# A nanobody against a Pseudoteredinibacter thioredoxin

The target is a thiol-disulfide isomerase/thioredoxin from Pseudoteredinibacter, possibly one domain of a larger protein. The site combines a helix near its C-terminus with neighbouring loop, strand and helix residues.

Target sequence: MKRSSWLAGIVKQKSLAFLSLLILTAALGACSKDQSVELANGSDLSLNAQQILVVNYWAKWCKPCLHEIPELNRLNQQDGITVVGFDFDKHQGQELNDLIAKMKIEFPVLAGHLEPNRIHPELTRKAQALPMTYLIRIPNPESGEAVRLSKALLGPQTEVGLLAKIEKFQSQL

Starting nanobody (VHH): EVQLVESGGGLVQAGESLRLSCAASGSTSSIYSIGWYRQPPGKQREGVAAISSSGSTDYAESVKGRFAISKANAKNTVYLQMNSLRPEDTAVYYCKVFKRIHTYWGQGTQVTVSS

A model of the two together, with the target as the first chain:
């Protein structure tokens, strides 16, 4: 499917700057439902533009979660991998953003009024232990494959450990 | 496409050291991790050590404290320093690259540790 052209950073660098007139007729290219989620910083994350999502449930009182944050920050820098944090306590607004900054979280965090089911319908806000992590594979739209969700990964993870689990997860049909 | 060349295998005595190299070439941008696996005679291939593009490492329990994985500066070359070798470390050692949705394997290098 033709993607929505809101990927403004990409379009600006690759677009033909003088072809504004022709772009108007291309506005008919929208062909898919909006599958985005609001982030704590007020921006939106387009889910179907992603390749691998790593959904991480955390709380400020969870010491292993805090120790995991640098590993997740590094993982989020990998091309084609996006970490999305869920604050288990559901802090909202400026309080959540202050907490994100204090804990040095550098990956996207879901807006506090949303729950993980906005990312994938089988996810809930429930967790038997923290930290808890899920992997989601977003297929190439042309492949015909379905979105895949892993089982819960309980306990703290490392960047190398998650990369190994992502590799195994991607090799499954 | 990534091409992998392993080197450094051979026959050594128990207690000795050996250093394996893996050089990755071709389309090497966006490599997530490079690792070593081994296949002992008559057994399944098993993970040994891995290093991420950011420098994070992980090791199998059986080799912790004896083996060390490292990256060469400015190159996609990874080393496996194997110290205090045991007969149980005898295997074909494979380099593996994980890049986005693809995994690439080398041809393997034999390591034989005699008692």
């Amino acid at each position: 499917m033709k993607r929505s052209s809101w990927l403004a950073g990409i379009v600006k660098q690759k677009s033909l700057a003088f072809l504004s007139l022709l772009i108007l007729t291309a506005a008919l290219g929208a062909c898919s439902k909006d599958q985005s989620v609001e982030l704590a910083n007020g921006s939106d994350l387009s889910l179907n533009a992603q390749q691998i999502l790593v959904v991480n449930y955390w709380a400020k009182w969870c010491k292993p979660c805090l120790h995991e944050i640098p590993e997740l920050n590094r993982l989020n820098q990998q091309d084609g991998i996006t970490v999305v944090g869920f604050d288990f306590d559901k802090h909202q607004g400026q309080e959540l953003n202050d907490l994100i900054a204090k804990m040095k979280i550098e990956f996207p965090v879901l807006a506090g009024h949303l729950e993980p089911n906005r990312i994938h319908p089988e996810l809930t806000r429930k967790a038997q232990a923290l930290p808890m992590t899920y992997l989601i594979r977003i297929p190439n739209p042309e492949s015909g494959e379905a979105v895949r969700l892993s089982k819960a990964l309980l306990g703290p993870q490392t960047e190398v450990g998650l990369l190994a689990k992502i590799e195994k997860f991607q090799s499954q049909l | 496409e990534v091409q992998l060349v392993e080197s450094g295998g051979g026959l050594v005595q128990a207690g000795e050291s050996l250093r394996l190299s893996c050089a990755a070439s071709g389309s090497t941008s966006s490599i997530y991790s490079i690792g070593w696996y081994r296949q002992p005679p008559g057994k399944q291939r098993e993970g040994v050590a891995a290093i991420s593009s950011s420098g994070s490492t992980d090791y199998a329990e059986s080799v912790k404290g004896r083996f060390a994985i490292s990256k060469a500066n400015a190159k996609n070359t990874v080393y496996l320093q194997m110290n205090s070798l045991r007969p149980e470390d005898t295997a074909v050692y494979y380099c593996k690259v994980f890049k986005r949705i693809h995994t690439y394997w080398g041809q393997g290098t034999q390591v034989t540790v005699s008692s």

Numbering is sequential along each chain and follows no antibody scheme. Every structure and outcome here is computed: a model's rating of the interface settles each comparison, with no experiment behind it.

Initially, the binder's CDR1 loop lays Tyr32 against target Gln78, Asp79, Ile81 and Leu163. In CDR2, Ser52, Ser54 and Ser56 hydrogen-bond to target Glu159, and Ser53 to Gln78. CDR3 meets the helix around target Glu167 and reaches across to Gln51 and Asp79. Each candidate is made from, and compared with, the best design so far, called the working design.

## The CDR1 and CDR3 loops

What does Y32L/I34V/R100L do to the starting nanobody?

Prediction: It outperforms the start in silico and becomes the working design. In CDR3, Arg100 gives up a salt bridge to target Asp79 and a hydrogen bond to Gln51. Leu100 instead nestles against Gln51, Ile52 and Gly80, and its backbone hydrogen-bonds to Gln170. In CDR1, Leu32 keeps only the tyrosine's contacts with target Gln78 and Leu163, while binder Ser30 now meets Asp79. Binder position 34 makes no consistent contact either way. Nonpolar packing may repay the lost polar bonds, but no single swap can be credited.

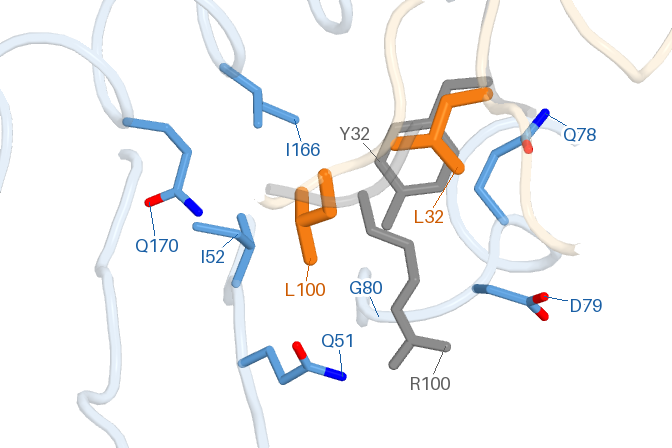
R100L and Y32L near target Gln51, Ile52, Gln78 and Asp79, with old side chains gray, new ones orange and target residues blue. Dashes in these pictures mark polar contacts in a single prediction; a bond that most other predictions lack is treated as absent in the text.

How does L100S fare in CDR3?

Prediction: Predicted binding is far weaker, so Leu100 stays. Serine holds none of the leucine's contacts with target Gln51, Ile52, Gly80 or Gln170, although binder Ile101 now leans on Gln170. Serine is probably too small and polar to cover this patch.

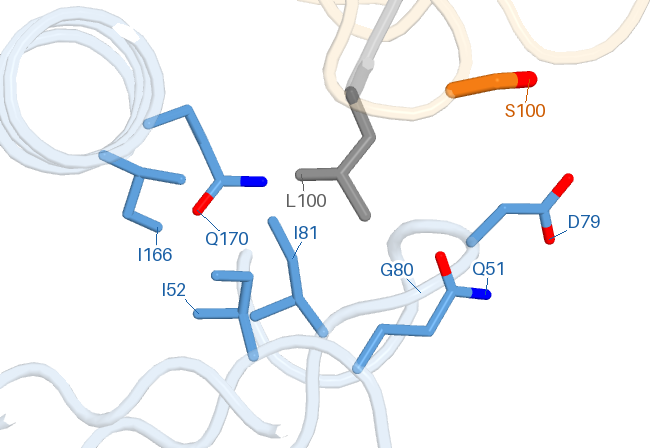
L100S beside target Gln51, Ile52, Gly80 and Gln170.

What about L100N at the same position?

Prediction: This swap is expected to hurt greatly and is dropped. Asparagine is close to leucine in size, yet it only grazes target Gln51, which suggests that greasiness matters as well as bulk. Elsewhere, binder Ser56 loses a hydrogen bond to target Arg74 and picks up contact with Val160.

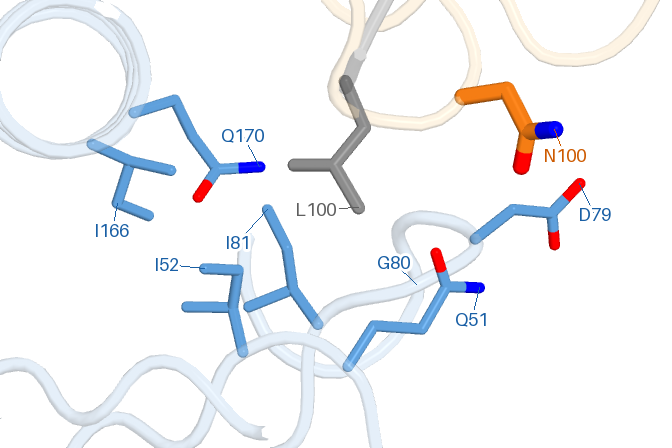
L100N beside target Gln51, Ile52, Gly80 and Gln170.

## The CDR2 serines

What follows from S56F?

Prediction: The candidate is inferior by the score, and Ser56 is retained. In the working design, this serine hydrogen-bonds to both Arg74 and Glu159 of the target. Phenylalanine rests against Arg74 but has no hydroxyl, and its packing apparently fails to replace those bonds.

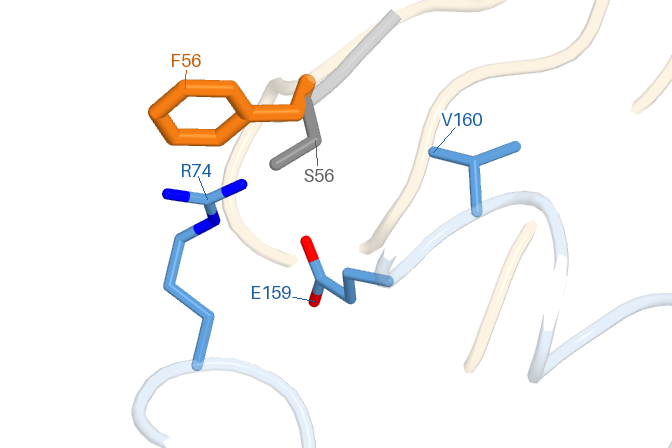
S56F with target Arg74, Glu159 and Val160.

And S54D, two residues along the loop?

Prediction: It underperforms by a wide margin in silico and is set aside. Binder Ser54 lies against target Arg74 and hydrogen-bonds to Glu159. With aspartate, the nanobody docks differently, and Asp54 forms a salt bridge with target Lys168. Repulsion from Glu159 plausibly disfavors the original arrangement.

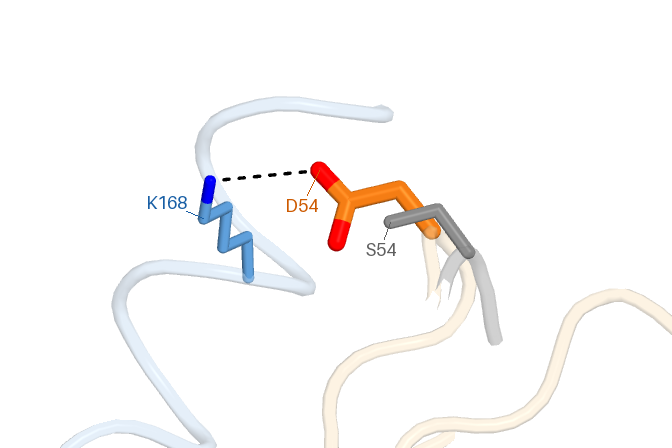
S54D near target Lys168, with the old binder laid onto the new pose.

## Across the three loops

How does S29F/L32Y/F98L, spanning CDR1 and CDR3, compare?

Prediction: It is far inferior by the score and is not kept. The model finds no reliable placement for it. In the working design, Ser29 has no stable target contact, Leu32 touches target Gln78 and Leu163, and Phe98 lies on Ile166 and Glu167. Losing that ring could matter, and Tyr32 is compatible with docking in the starting design, but the three effects cannot be separated.

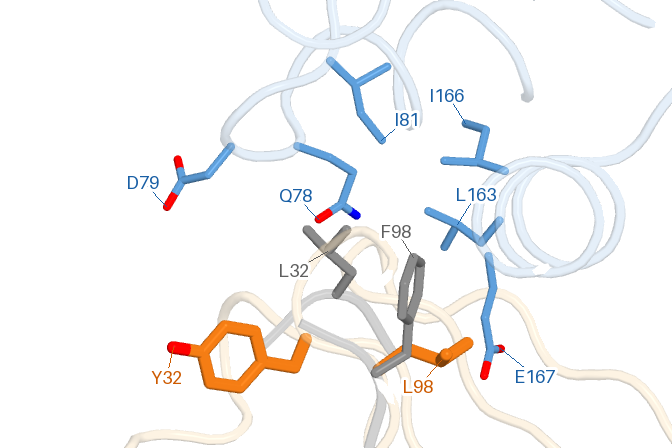
F98L and L32Y laid onto the earlier pose, near target Gln78, Leu163, Ile166 and Glu167.

What happens with L32I/S52D/L100T, one swap in each loop?

Prediction: Modelled binding is much weaker, leaving the working design as it is. No trustworthy complex emerges. Isoleucine reshapes the side chain facing target Leu163, aspartate puts a negative charge where Ser52 bonds to target Glu159, and threonine replaces the leucine on target Ile52. The last two echo earlier losses, though neither is isolated here.

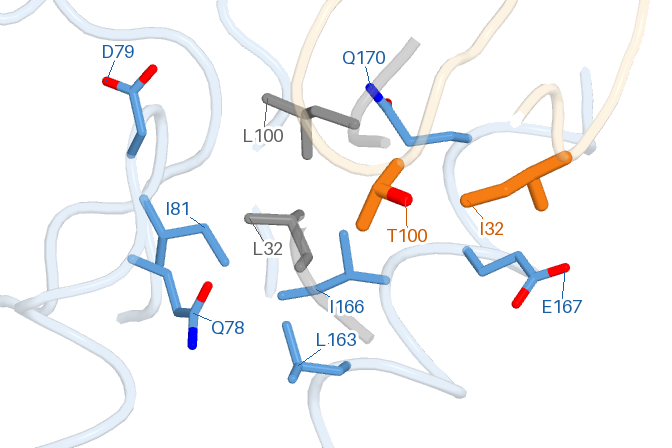
L100T and L32I with target Gln78, Leu163, Ile166 and Gln170.

Where does L32S/S54G/S56Y, in CDR1 and CDR2, land?

Prediction: It underperforms badly in silico and is discarded. Its docking is too uncertain to read contacts from. The swaps remove the leucine next to target Leu163 and both serines that sit between target Arg74 and Glu159, and any of these losses could contribute.

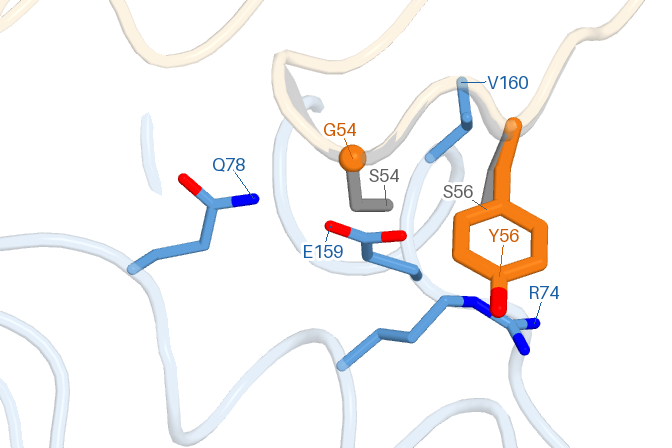
S56Y and S54G laid onto the earlier pose, near target Arg74, Gln78 and Glu159.

What is the effect of F98R in CDR3?

Prediction: The swap is expected to hurt severely, so Phe98 remains. Its contacts with target Ile166 and Glu167 vanish as the nanobody adopts another pose. There, Arg98 forms a salt bridge with target Glu145 and hydrogen-bonds to the backbone of Gln170 and Gln172, but also presses against the like-charged Arg137. The original spot seems better suited to a flat nonpolar ring than to a flexible charge.

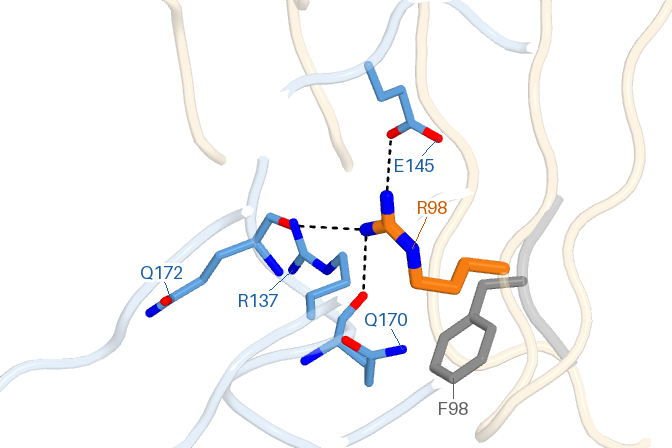
F98R among target Arg137, Glu145, Gln170 and Gln172, with the old binder laid onto the new pose.

How does S56G/F98S, in CDR2 and CDR3, turn out?

Prediction: Computed binding is far weaker, and neither swap is carried forward. Gly56 merely brushes target Arg74, Glu159 and Val160, with the serine's hydrogen bonds gone. Ser98 loses target Ile166 and hardly reaches Glu167. The pose slips, also breaking the contacts of binder Ser30 with Asp79, Leu100 with Ile52, and Thr103 with Glu167. Trimming two supports together seems to loosen the wider interface.

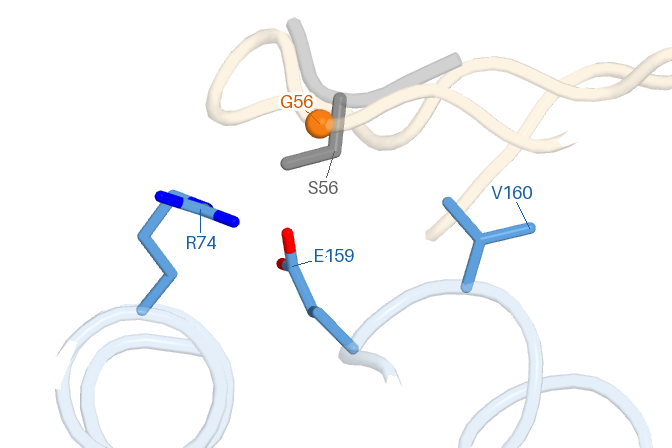
S56G with target Arg74, Glu159 and Val160.

What comes of S52G/S56A/T103H, again in CDR2 and CDR3?

Prediction: The score rates it far inferior, and the working design stands. The model cannot place it with confidence. All three original hydroxyl-bearing residues hydrogen-bond to the target: Ser52 to Glu159, Ser56 to Arg74 and Glu159, and Thr103 to Glu167. Their combined loss is a likely cause.

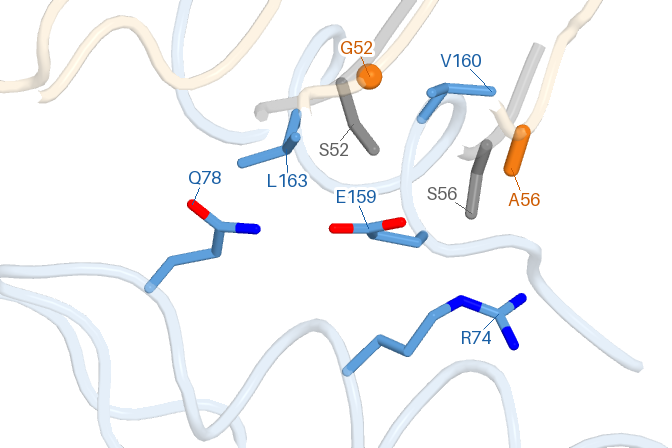
S56A and S52G near target Arg74, Glu159 and Val160.

## Along the Glu159 to Gln170 helix

What does S33N do in CDR1?

Prediction: It is expected to hurt a great deal and is not adopted. Binder Ser33 only skims target Leu163, yet asparagine leaves the complex without a dependable pose. So slight a contact does not explain the result, although a larger polar group may sit poorly beside leucine.

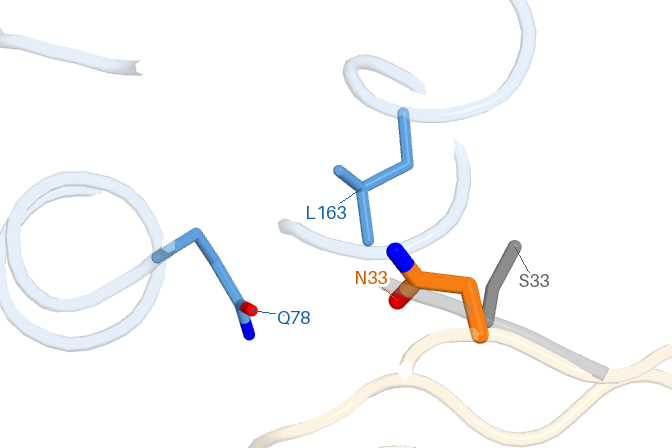
S33N laid onto the earlier pose, near target Gln78 and Leu163.

How does D58E/H102N, in CDR2 and CDR3, perform?

Prediction: Predicted binding is stronger, and both swaps join the working design. Binder Asp58 touches target Val160. Glutamate, one carbon longer, keeps that contact and also packs against and hydrogen-bonds to Thr158, just before the helix. Binder position 102 makes no lasting contact as either residue. The extra reach of Glu58 is the visible explanation, but it is not tested alone.

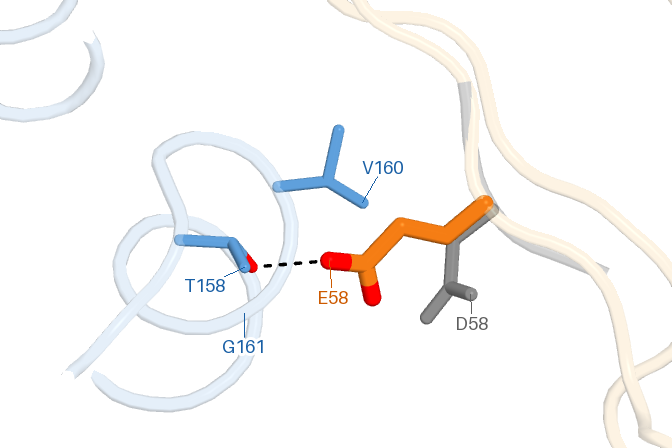
D58E with target Thr158, Val160 and Gly161.

What about S52R/S54T in CDR2?

Prediction: This candidate falls far short of the working design in silico and is dropped. Both serines hydrogen-bond to target Glu159, and Ser54 also touches Arg74. Arginine could in principle pair with glutamate, and threonine keeps a hydroxyl, yet no convincing pose results. The space may be too tight for the added bulk.

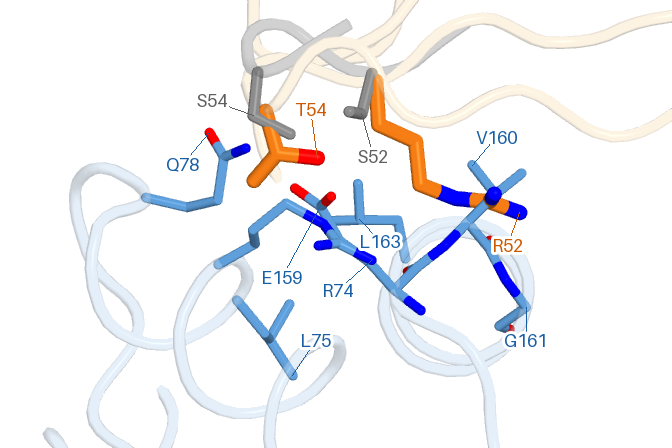
S52R and S54T laid onto the earlier pose, near target Arg74, Gln78 and Glu159.

How does S33L fare in CDR1?

Prediction: It is superior by the score and becomes the working design. Where serine scarcely meets target Leu163, Leu33 packs against Val160, Leu163 and Ala164, a nonpolar face of the helix. Since similarly sized asparagine fares so poorly here, the gain probably comes from burying a hydrophobic side chain.

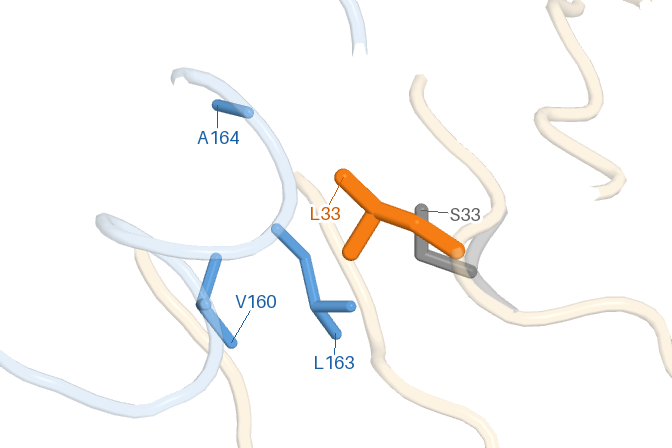
S33L with target Val160, Leu163 and Ala164.

What follows from T103N in CDR3?

Prediction: Modelled binding is weaker, so Thr103 stays. Asparagine preserves the hydrogen bond to target Glu167 and adds packing against it, but binder Lys96 loses its own packing on that glutamate. The new side chain may be displacing a useful neighbour.

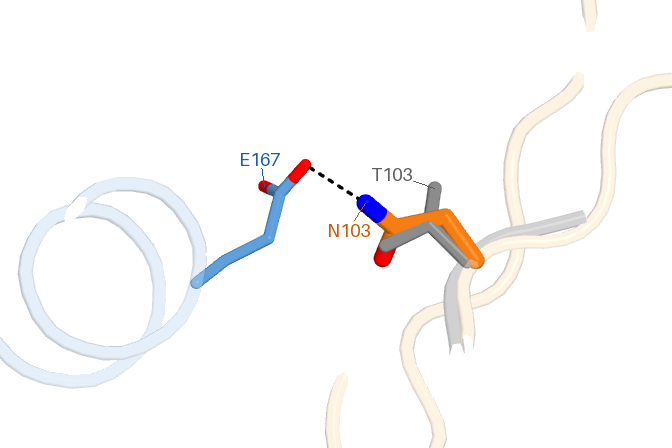
T103N beside target Glu167.

And what does S52Y do in CDR2?

Prediction: The swap is expected to hurt heavily and is not taken up. Binder Ser52 hydrogen-bonds to target Glu159, whereas the tyrosine version has no credible docked position. Tyrosine carries its hydroxyl much farther from the backbone, so it probably cannot make the same bond without crowding the site.

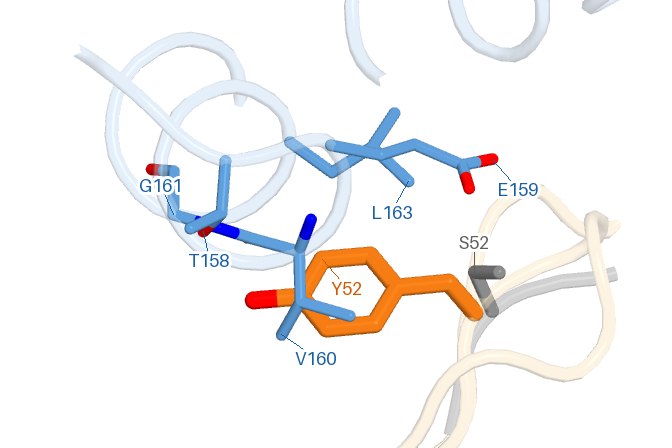
S52Y laid onto the earlier pose, near target Thr158, Glu159, Val160 and Leu163.

## The whole interface

The best design carries Y32L/S33L/I34V/D58E/R100L/H102N. It far outperforms the start in silico, and its interface is predicted with confidence.

Its sequence: EVQLVESGGGLVQAGESLRLSCAASGSTSSILLVGWYRQPPGKQREGVAAISSSGSTEYAESVKGRFAISKANAKNTVYLQMNSLRPEDTAVYYCKVFKLINTYWGQGTQVTVSS

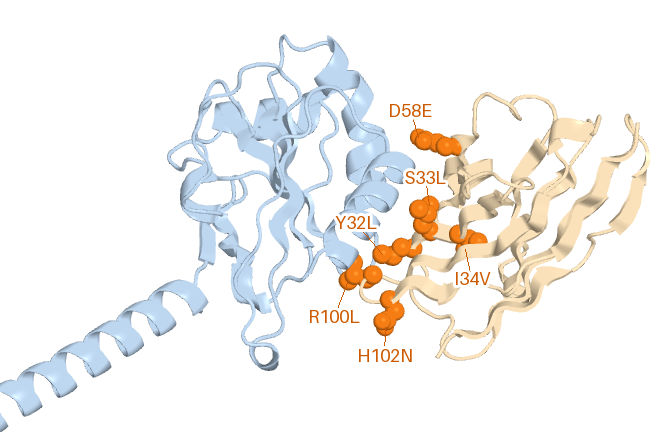
The final complex, with the target pale blue, the binder pale orange and side chains that differ from the start as orange spheres.

What does this target want from a binder?

The predictions favor nonpolar side chains at three patches. Binder Leu33 covers target Val160, Leu163 and Ala164, with Leu32 also on Leu163. Phe98 lies over target Ile166 and Glu167. Leu100 fits among target Gln51, Ile52, Gly80 and Ile81. Single swaps support the choices at 33, 98 and 100, whereas Leu32 is only tested in combination.

Around those patches, the predictions favor short hydrogen-bonding groups. Binder Ser52, Ser54 and Ser56 converge on target Glu159, with Ser56 also bonding to Arg74, Ser53 to Gln78 and Ser30 to Asp79. Binder Lys96 and Thr103 share target Glu167, and the longer Glu58 reaches Thr158.

They disfavor polar replacements for Leu100, asparagine at binder positions 33 or 103, arginine at 98, aromatic rings at 52 or 56, and a negative charge at 54, next to target Glu159.